Substitutions in a nanobody against an Oligoflexales Hpt domain

The starting design was a nanobody (VHH) of 112 residues, and its target was an Hpt domain-containing protein from Oligoflexales, possibly a single domain of the full protein. All structures and changes in binding described here were computed, and none was measured.

Target sequence: MLIEVDKELEDVFPVYIRNRQEDLMNLEISLERKDFDVLKQIGHKVAGNAAGYGLQDLGKFAKDLESSAADKKLDECQKLVVQMKDYIKGLELKFV

Starting nanobody sequence: EVQLVESGGGLVQAGGSLRLSCVASGITISGRIMAWYRQPPGNERDWVATIVNKGTAEADSVKGRFTVSRDNAKNTLYLQMNSLEPEDTATYYCWDIKTDIWGQGTLVTVSS

Predicted starting complex, target first:
């Protein structure tokens, strides 16, 4: 999926992506442990920051994750974490 | 078949330099999000550096000493390591986010 991103963000995008990879690792651990508080907290954080990097769909998945974690819907949380992971793996970035 | 093959590791004295290479086949690395990780003996794999297009980020422990770059014509990712310290001793891995494929690693040993 090709995402056009503001060129001013090119120098900070690598650290942003690295931090999301760390979040995905913590999400996977939290799913295994059924830790809905951590799932909710990470969902909230990513929902708040993703649009600023042009990653609106990541923000939507993260917002749904926050809601599903609050409702303790483990299967929904699992699906959303997979969607977030697949979204990031499939990124193709053009800095304009 | 996608493969990442690291090379350039070896024994080096503290203060020295090495350049690691990661040659990719089965994929084109241009524009891809790629990273270097390292695993010190007996420890967990630690992040070293990430490249996104032309932008780079490095872990605080190596910032100013290590530089990640790529040569799209050679389909090769590099890690230039300067001012090496014994704490940099580790097996270094190249990683491609899209395929989630790792290389086999190249060992760097830094002696005092």
């Amino acid at each position: 999926m090709l995402i056009e991103v503001d060129k001013e963000l090119e120098d900070v995008f690598p650290v942003y992506i690295r931090n999301r990879q760390e979040d995905l690792m913590n999400l996977e651990i939290s799913l295994e442990r059924k830790d809905f508080d951590v799932l909710k907290q990470i969902g909230h954080k990513v929902a708040g920051n993703a649009a600023g990097y042009g990653l609106q769909d990541l923000g939507k998945f993260a917002k749904d994750l926050e809601s599903s974690a609050a409702d303790k819907k483990l299967d929904e949380c699992q699906k959303l974490v997979v969607q977030m992971k697949d979204y990031i793996k499939g990124l193709e970035l053009k800095f304009v | 078949e996608v493969q990442l093959v690291e090379s350039g590791g070896g024994l080096v004295q503290a203060g020295g330099s090495l350049r690691l290479s990661c040659v990719a086949s089965g994929i084109t690395i241009s524009g891809r999000i790629m990273a270097w990780y390292r695993q010190p003996p007996g420890n967990e794999r630690d992040w070293v550096a990430t490249i996104v297009n032309k932008g780079t980020a490095e872990a605080d422990s190596v910032k100013g000493r290590f530089t990640v770059s790529r040569d799209n014509a050679k389909n090769t990712l590099y890690l230039q390591m300067n001012s090496l310290e014994p704490e940099d001793t580790a097996t270094y891995y190249c990683w491609d986010i899209k395929t989630d494929i790792w290389g086999q690693g190249t060992l760097v040993t830094v002696s005092s």

Residues are numbered sequentially along each chain, without an antibody numbering scheme. In the starting model, the nanobody's CDR2 lay against a helical stretch of the target. Its Thr50, Val52 and Ala57 gathered around target Pro14, with Val52 also reaching Phe13 and Phe95. Binder Asn53 and the backbone of Lys54 hydrogen-bonded to target Glu10. Ile33 in CDR1 rested on target Ile17, and framework Trp47 on target Arg18. In CDR3, Trp95 and Ile97 leaned on target Gln21, while Lys98 formed a salt bridge with target Glu92.

Each variant carried one substitution and was compared with the baseline, meaning the best design up to that point.

1. T50V replaced the hydroxyl of CDR2 Thr50, which packed against target Pro14, with a methyl group. The variant was predicted to be a far worse binder than the baseline, and it was set aside. No reliable binding pose emerged. Valine and threonine have nearly the same shape, so the hydroxyl may have mattered, although the contact with Pro14 did not reveal how.

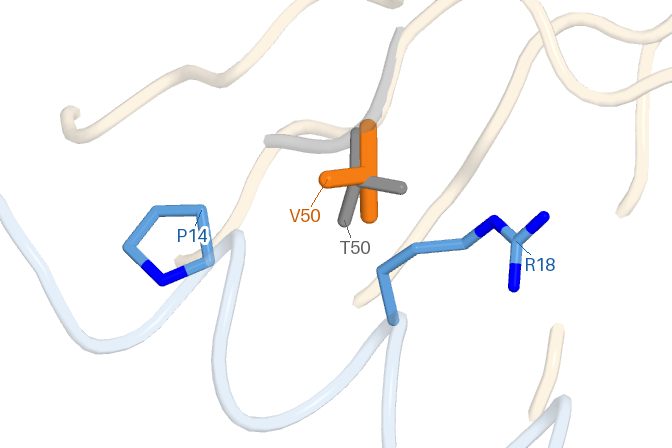
T50V beside target Pro14 and Arg18, with the old side chain in gray, the new one in orange and the target's residues in blue. Throughout, dashed lines are the polar contacts of just the one model drawn; the discussion ignores those that don't recur across predictions.

2. T56P put proline in place of CDR2 Thr56, which only grazed target Asp11 and Pro14. The computed outlook for binding was strongly negative, and Thr56 stayed. The variant could not be placed on the target with confidence. Proline restricts the backbone and lacks an amide hydrogen, so it may have distorted a loop whose neighboring residues made closer contacts.

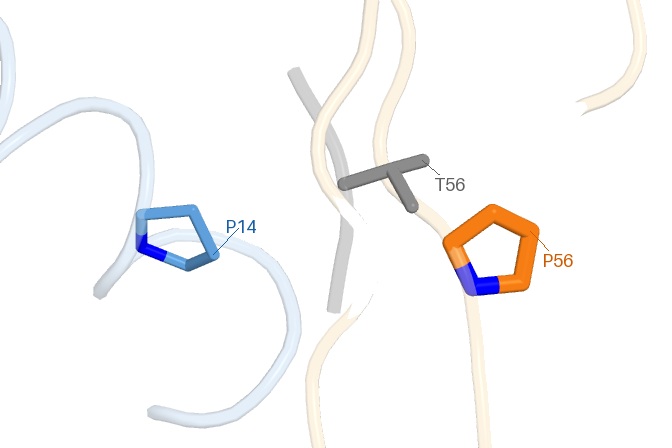
T56P beside target Pro14.

3. I97L exchanged CDR3 Ile97, which lay against target Gln21, for its isomer leucine. Applied to the baseline, the substitution was predicted to favor binding, and this variant became the new baseline. Leu97 kept the contact with Gln21 and also reached target Ile88. Leucine branches one carbon farther from the backbone than isoleucine, which probably brought its nonpolar tip to Ile88 without adding volume.

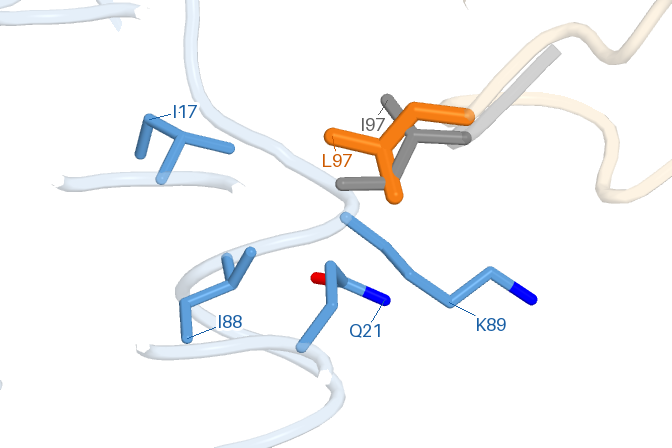
I97L among target Ile17, Gln21, Ile88 and Lys89.

4. L97W introduced tryptophan where the binder's Leu97 touched target Gln21 and Ile88. Predicted binding moved sharply downward, and leucine was retained. Modelling gave no trustworthy complex. The rigid indole ring was probably too large for the space that leucine occupied.

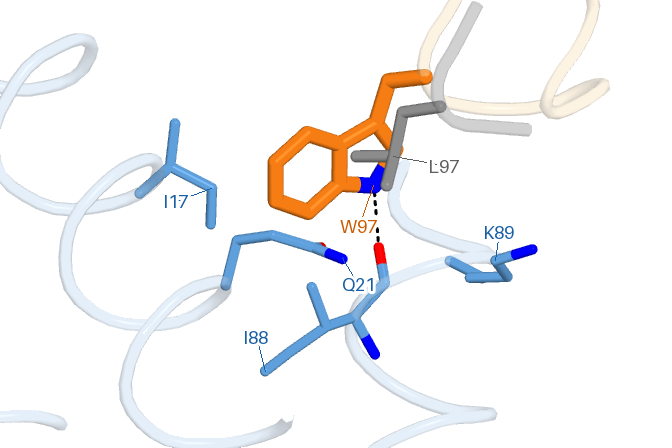
L97W among target Ile17, Gln21, Ile88 and Lys89.

5. K54S shortened CDR2 Lys54, whose backbone donated a hydrogen bond to target Glu10. The variant was expected to bind about as well as the baseline and was not adopted. Ser54 preserved the backbone bond and added a side-chain hydrogen bond to Glu10. That bond may have been worth little in competition with water, or it may have been offset by the loss of a positive charge near the glutamate.

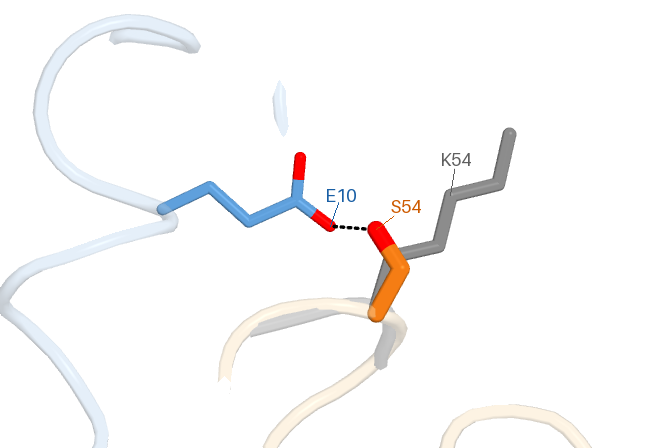
K54S beside target Glu10.

6. A57G removed the methyl group of CDR2 Ala57, which sat against target Pro14 and Val15. The predicted outlook for binding was positive, and the baseline now carried both I97L and A57G. Gly57 only brushed those target residues, so the contacts did not account for the gain. Removing the methyl may have relieved crowding, or glycine's flexible backbone may have let the loop settle more comfortably.

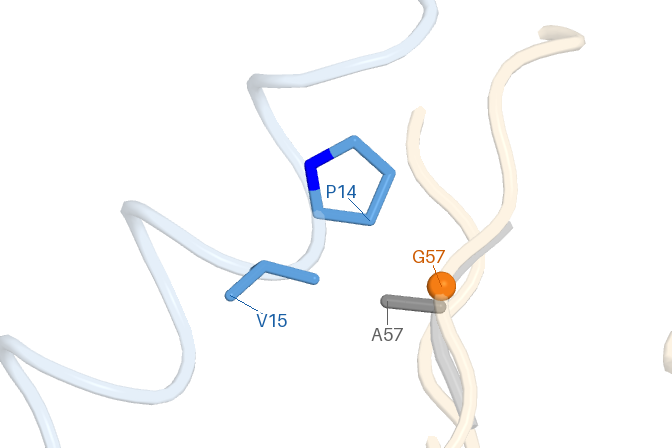
A57G beside target Pro14 and Val15.

7. L97F placed a phenyl ring at CDR3 position 97, where leucine in the updated baseline touched target Lys89 as well as Gln21 and Ile88. The substitution was predicted to disfavor binding heavily and was dropped. Phe97 kept those contacts and even gained a backbone hydrogen bond to Lys89, so the contacts alone did not explain the result. As with tryptophan, a bulky, flat ring may have fitted the space poorly.

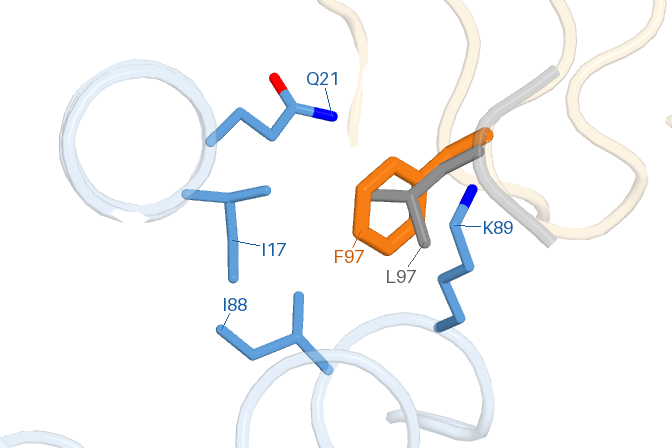
L97F among target Ile17, Gln21, Ile88 and Lys89.

8. L97I returned binder position 97 to isoleucine, now with Gly57 present, replacing the leucine that met target Gln21, Ile88 and Lys89. The computed direction for binding was downward, and Leu97 remained. Ile97 touched only Gln21. This mirrored the earlier I97L result and supported the idea that leucine's advantage lay in its reach toward Ile88.

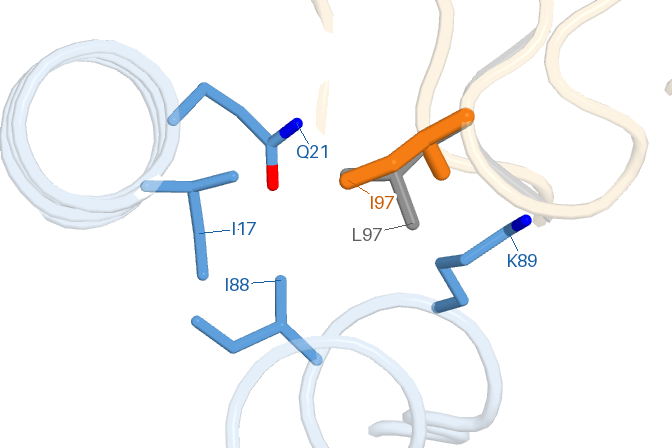
L97I among target Ile17, Gln21, Ile88 and Lys89.

9. D100R reversed the charge of CDR3 Asp100, which made only glancing contact with target Lys89. The variant was modelled as a much poorer binder than the baseline, so Asp100 was kept. Its placement on the target was uncertain. A long, positive side chain near Lys89 could have turned a mild attraction into repulsion, although a disturbance of the CDR3 loop was also possible.

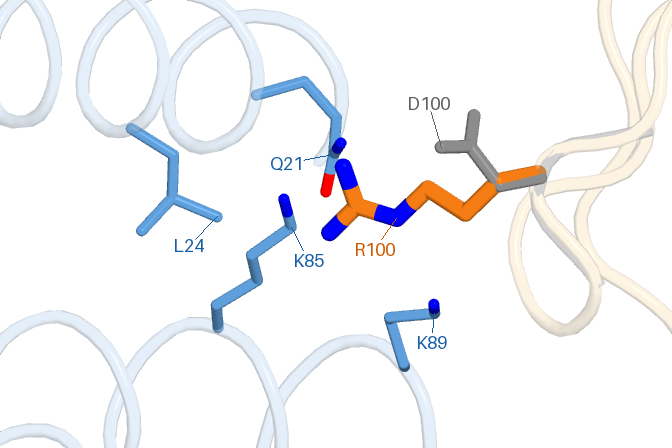
D100R, laid onto the baseline's pose, with target Gln21, Leu24, Lys85 and Lys89.

10. I33F swapped CDR1 Ile33, which rested on target Ile17, for phenylalanine. The predicted prospects for binding were far poorer, and the baseline was unchanged. No dependable pose was found. Both side chains are hydrophobic, so size and shape were the likelier cause: the ring may have crowded a spot where the isoleucines had fitted together.

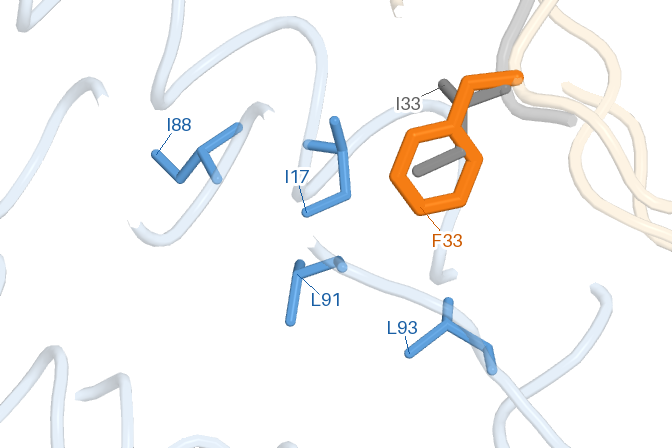
I33F among target Ile17, Ile88, Leu91 and Leu93.

11. L97G removed the side chain of binder Leu97, which lay against target Gln21, Ile88 and Lys89. In the prediction this worked strongly against binding, and it was not carried forward. The model did not settle on a credible complex. Glycine presumably left the space unfilled and loosened CDR3, suggesting that too little side chain could be as costly here as too much.

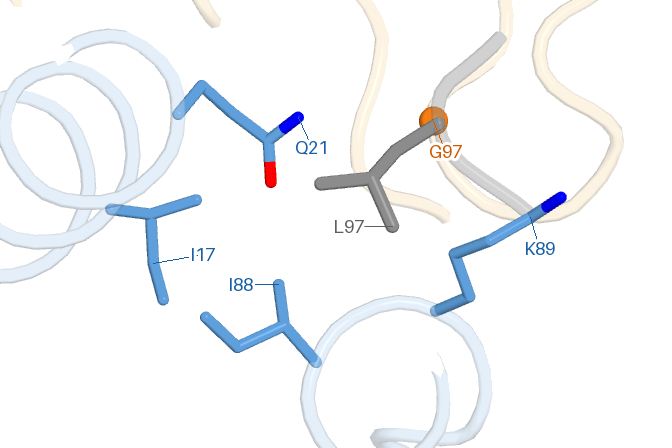
L97G, laid onto the baseline's pose, with target Ile17, Gln21, Ile88 and Lys89.

12. N53Y put tyrosine in place of CDR2 Asn53, which hydrogen-bonded to target Glu10 and packed against target Phe95. Computed binding fell steeply, and Asn53 stayed. Tyr53 still touched Phe95, but the bond to Glu10 was gone. The large ring was probably a poor substitute for a compact amide between those residues, with its bulk perhaps mattering as much as the missing bond.

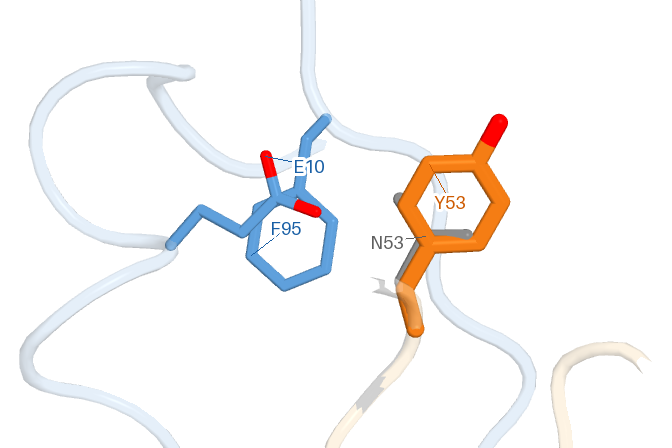
N53Y beside target Glu10 and Phe95.

13. N53D turned the amide of binder Asn53, the partner of target Glu10 and Phe95, into a carboxylate of similar size. The variant was predicted to bind less well than the baseline, though the loss was smaller than with tyrosine, and it was set aside. Asp53 kept the Phe95 contact but brought a negative charge close to Glu10. Replacing a hydrogen-bond donor with a like charge probably caused the decline.

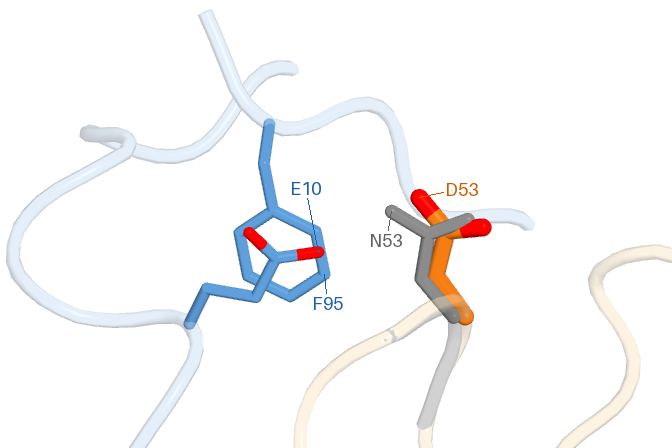
N53D beside target Glu10 and Phe95.

14. G55L added a branched side chain at CDR2 Gly55, which lightly touched target Glu10, Asp11 and Pro14. The modelled outlook for binding was very unfavorable, and glycine was retained. Leu55 pressed against target Glu10, Pro14 and Phe95. Meanwhile binder Val52 lost contact with target Phe13, and both Asn53 and the Lys54 backbone lost their hydrogen bonds to Glu10. The loop appeared to have shifted, and leucine's bulk may have been hard to accommodate beside the helix.

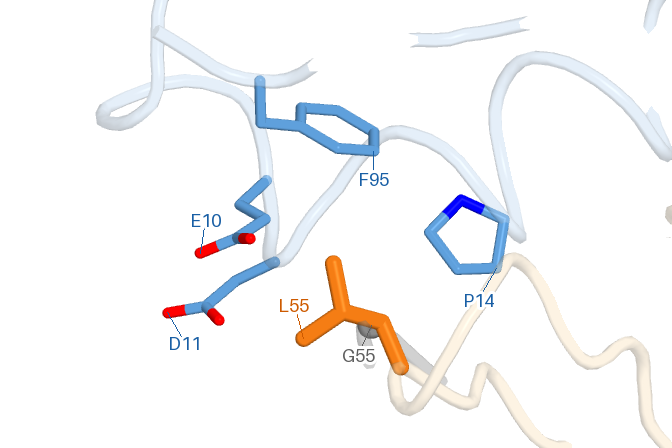
G55L among target Glu10, Asp11, Pro14 and Phe95.

15. K98R substituted arginine for CDR3 Lys98, which formed the salt bridge with target Glu92. Applied to the baseline, it was predicted to be roughly neutral for binding, and lysine remained. Arg98 made the same salt bridge. Either long, positive side chain seemed able to serve Glu92.

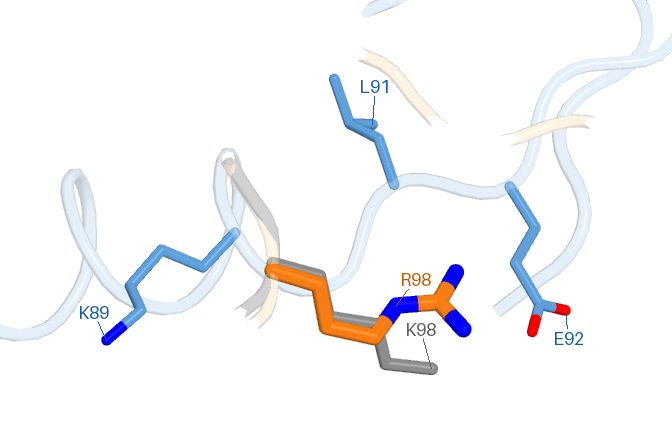
K98R beside target Lys89, Leu91 and Glu92.

16. L97D introduced aspartate where binder Leu97 contacted target Gln21, Ile88 and Lys89. The predicted direction for binding was steeply downward, and the baseline stood. No convincing pose was obtained. Although Lys89 offered an opposite charge nearby, a short carboxylate probably could not replace nonpolar packing against Ile88, and it would have been costly to shield from water.

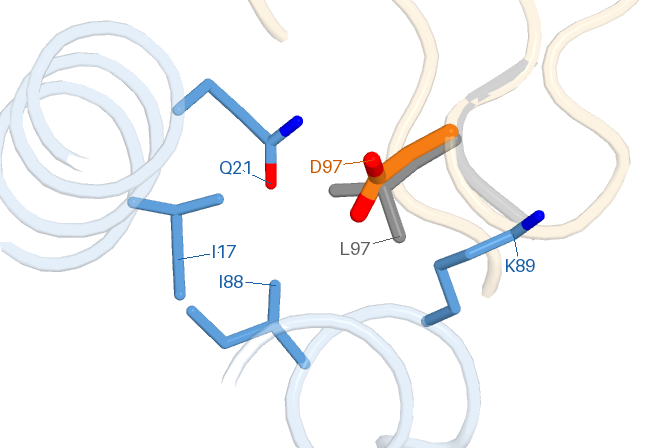
L97D, laid onto the baseline's pose, with target Ile17, Gln21, Ile88 and Lys89.

17. G55A added a methyl group to binder Gly55, which skimmed target Glu10, Asp11 and Pro14. The variant was predicted to be about as good a binder as the baseline and was not adopted. Ala55 packed against Glu10 and Pro14, while the Val52 contact with Phe13 and the hydrogen bonds from Asn53 and Lys54 to Glu10 disappeared. The new packing may have compensated. Because G55L lost the same interactions, their loss alone could not explain its large decline, which pointed instead to side-chain size.

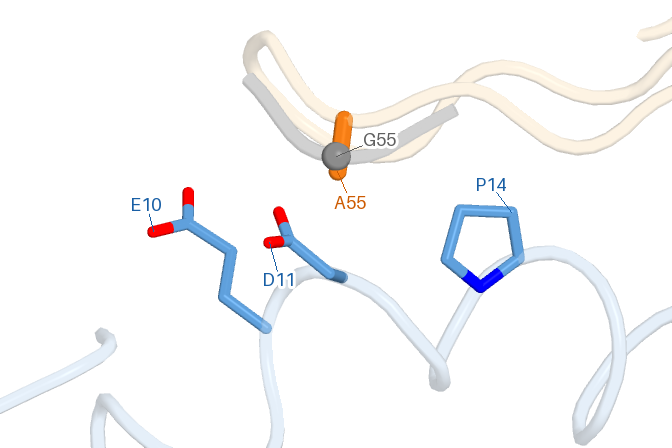
G55A beside target Glu10, Asp11 and Pro14.

The best design overall carried I97L and A57G, each of which had improved predicted binding when introduced on its own. It was predicted to bind far better than the starting design, and its interface was modelled with confidence.

Final nanobody sequence: EVQLVESGGGLVQAGGSLRLSCVASGITISGRIMAWYRQPPGNERDWVATIVNKGTGEADSVKGRFTVSRDNAKNTLYLQMNSLEPEDTATYYCWDLKTDIWGQGTLVTVSS

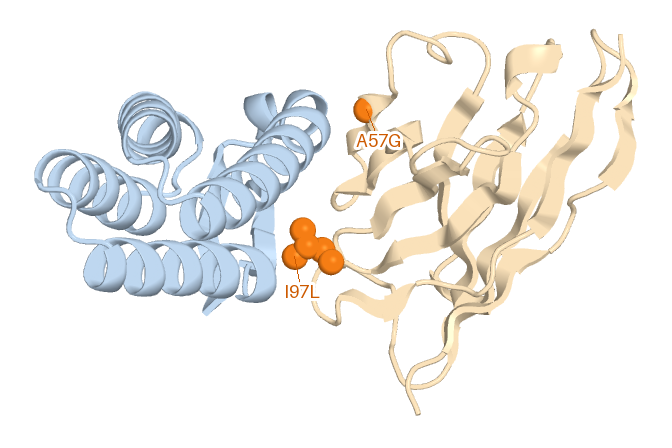
The final complex, with the target in pale blue, the nanobody in pale orange and the side chains that differ from the start as orange spheres.

The predictions favored a binder that matched this target in shape, and extra contacts alone were no guarantee of a gain. In CDR3, position 97 called for a medium-sized aliphatic side chain able to reach target Gln21, Ile88 and Lys89. Leucine did this best, isoleucine fell short, and aromatic rings, glycine and aspartate fared far worse. Position 98 was served equally by lysine or arginine opposite target Glu92, while aspartate was preferred to arginine at position 100, near target Lys89. In CDR1, isoleucine at position 33 suited target Ile17 much better than phenylalanine did.

Around target Glu10 and Pro14, the predictions favored a compact CDR2: threonine at 50, the neutral amide of asparagine at 53, glycine or alanine at 55, and glycine at 57. Position 54 bonded through its backbone and accepted lysine or serine. Binder Trp47, Val52 and Trp95 also carried the interface, against target Arg18, the Phe13, Pro14 and Phe95 patch, and Gln21 respectively, but no alternatives were tested there. The changes the models advised against in CDR2 were bulk at 53 or 55, a negative charge facing Glu10, proline at 56 and valine at 50.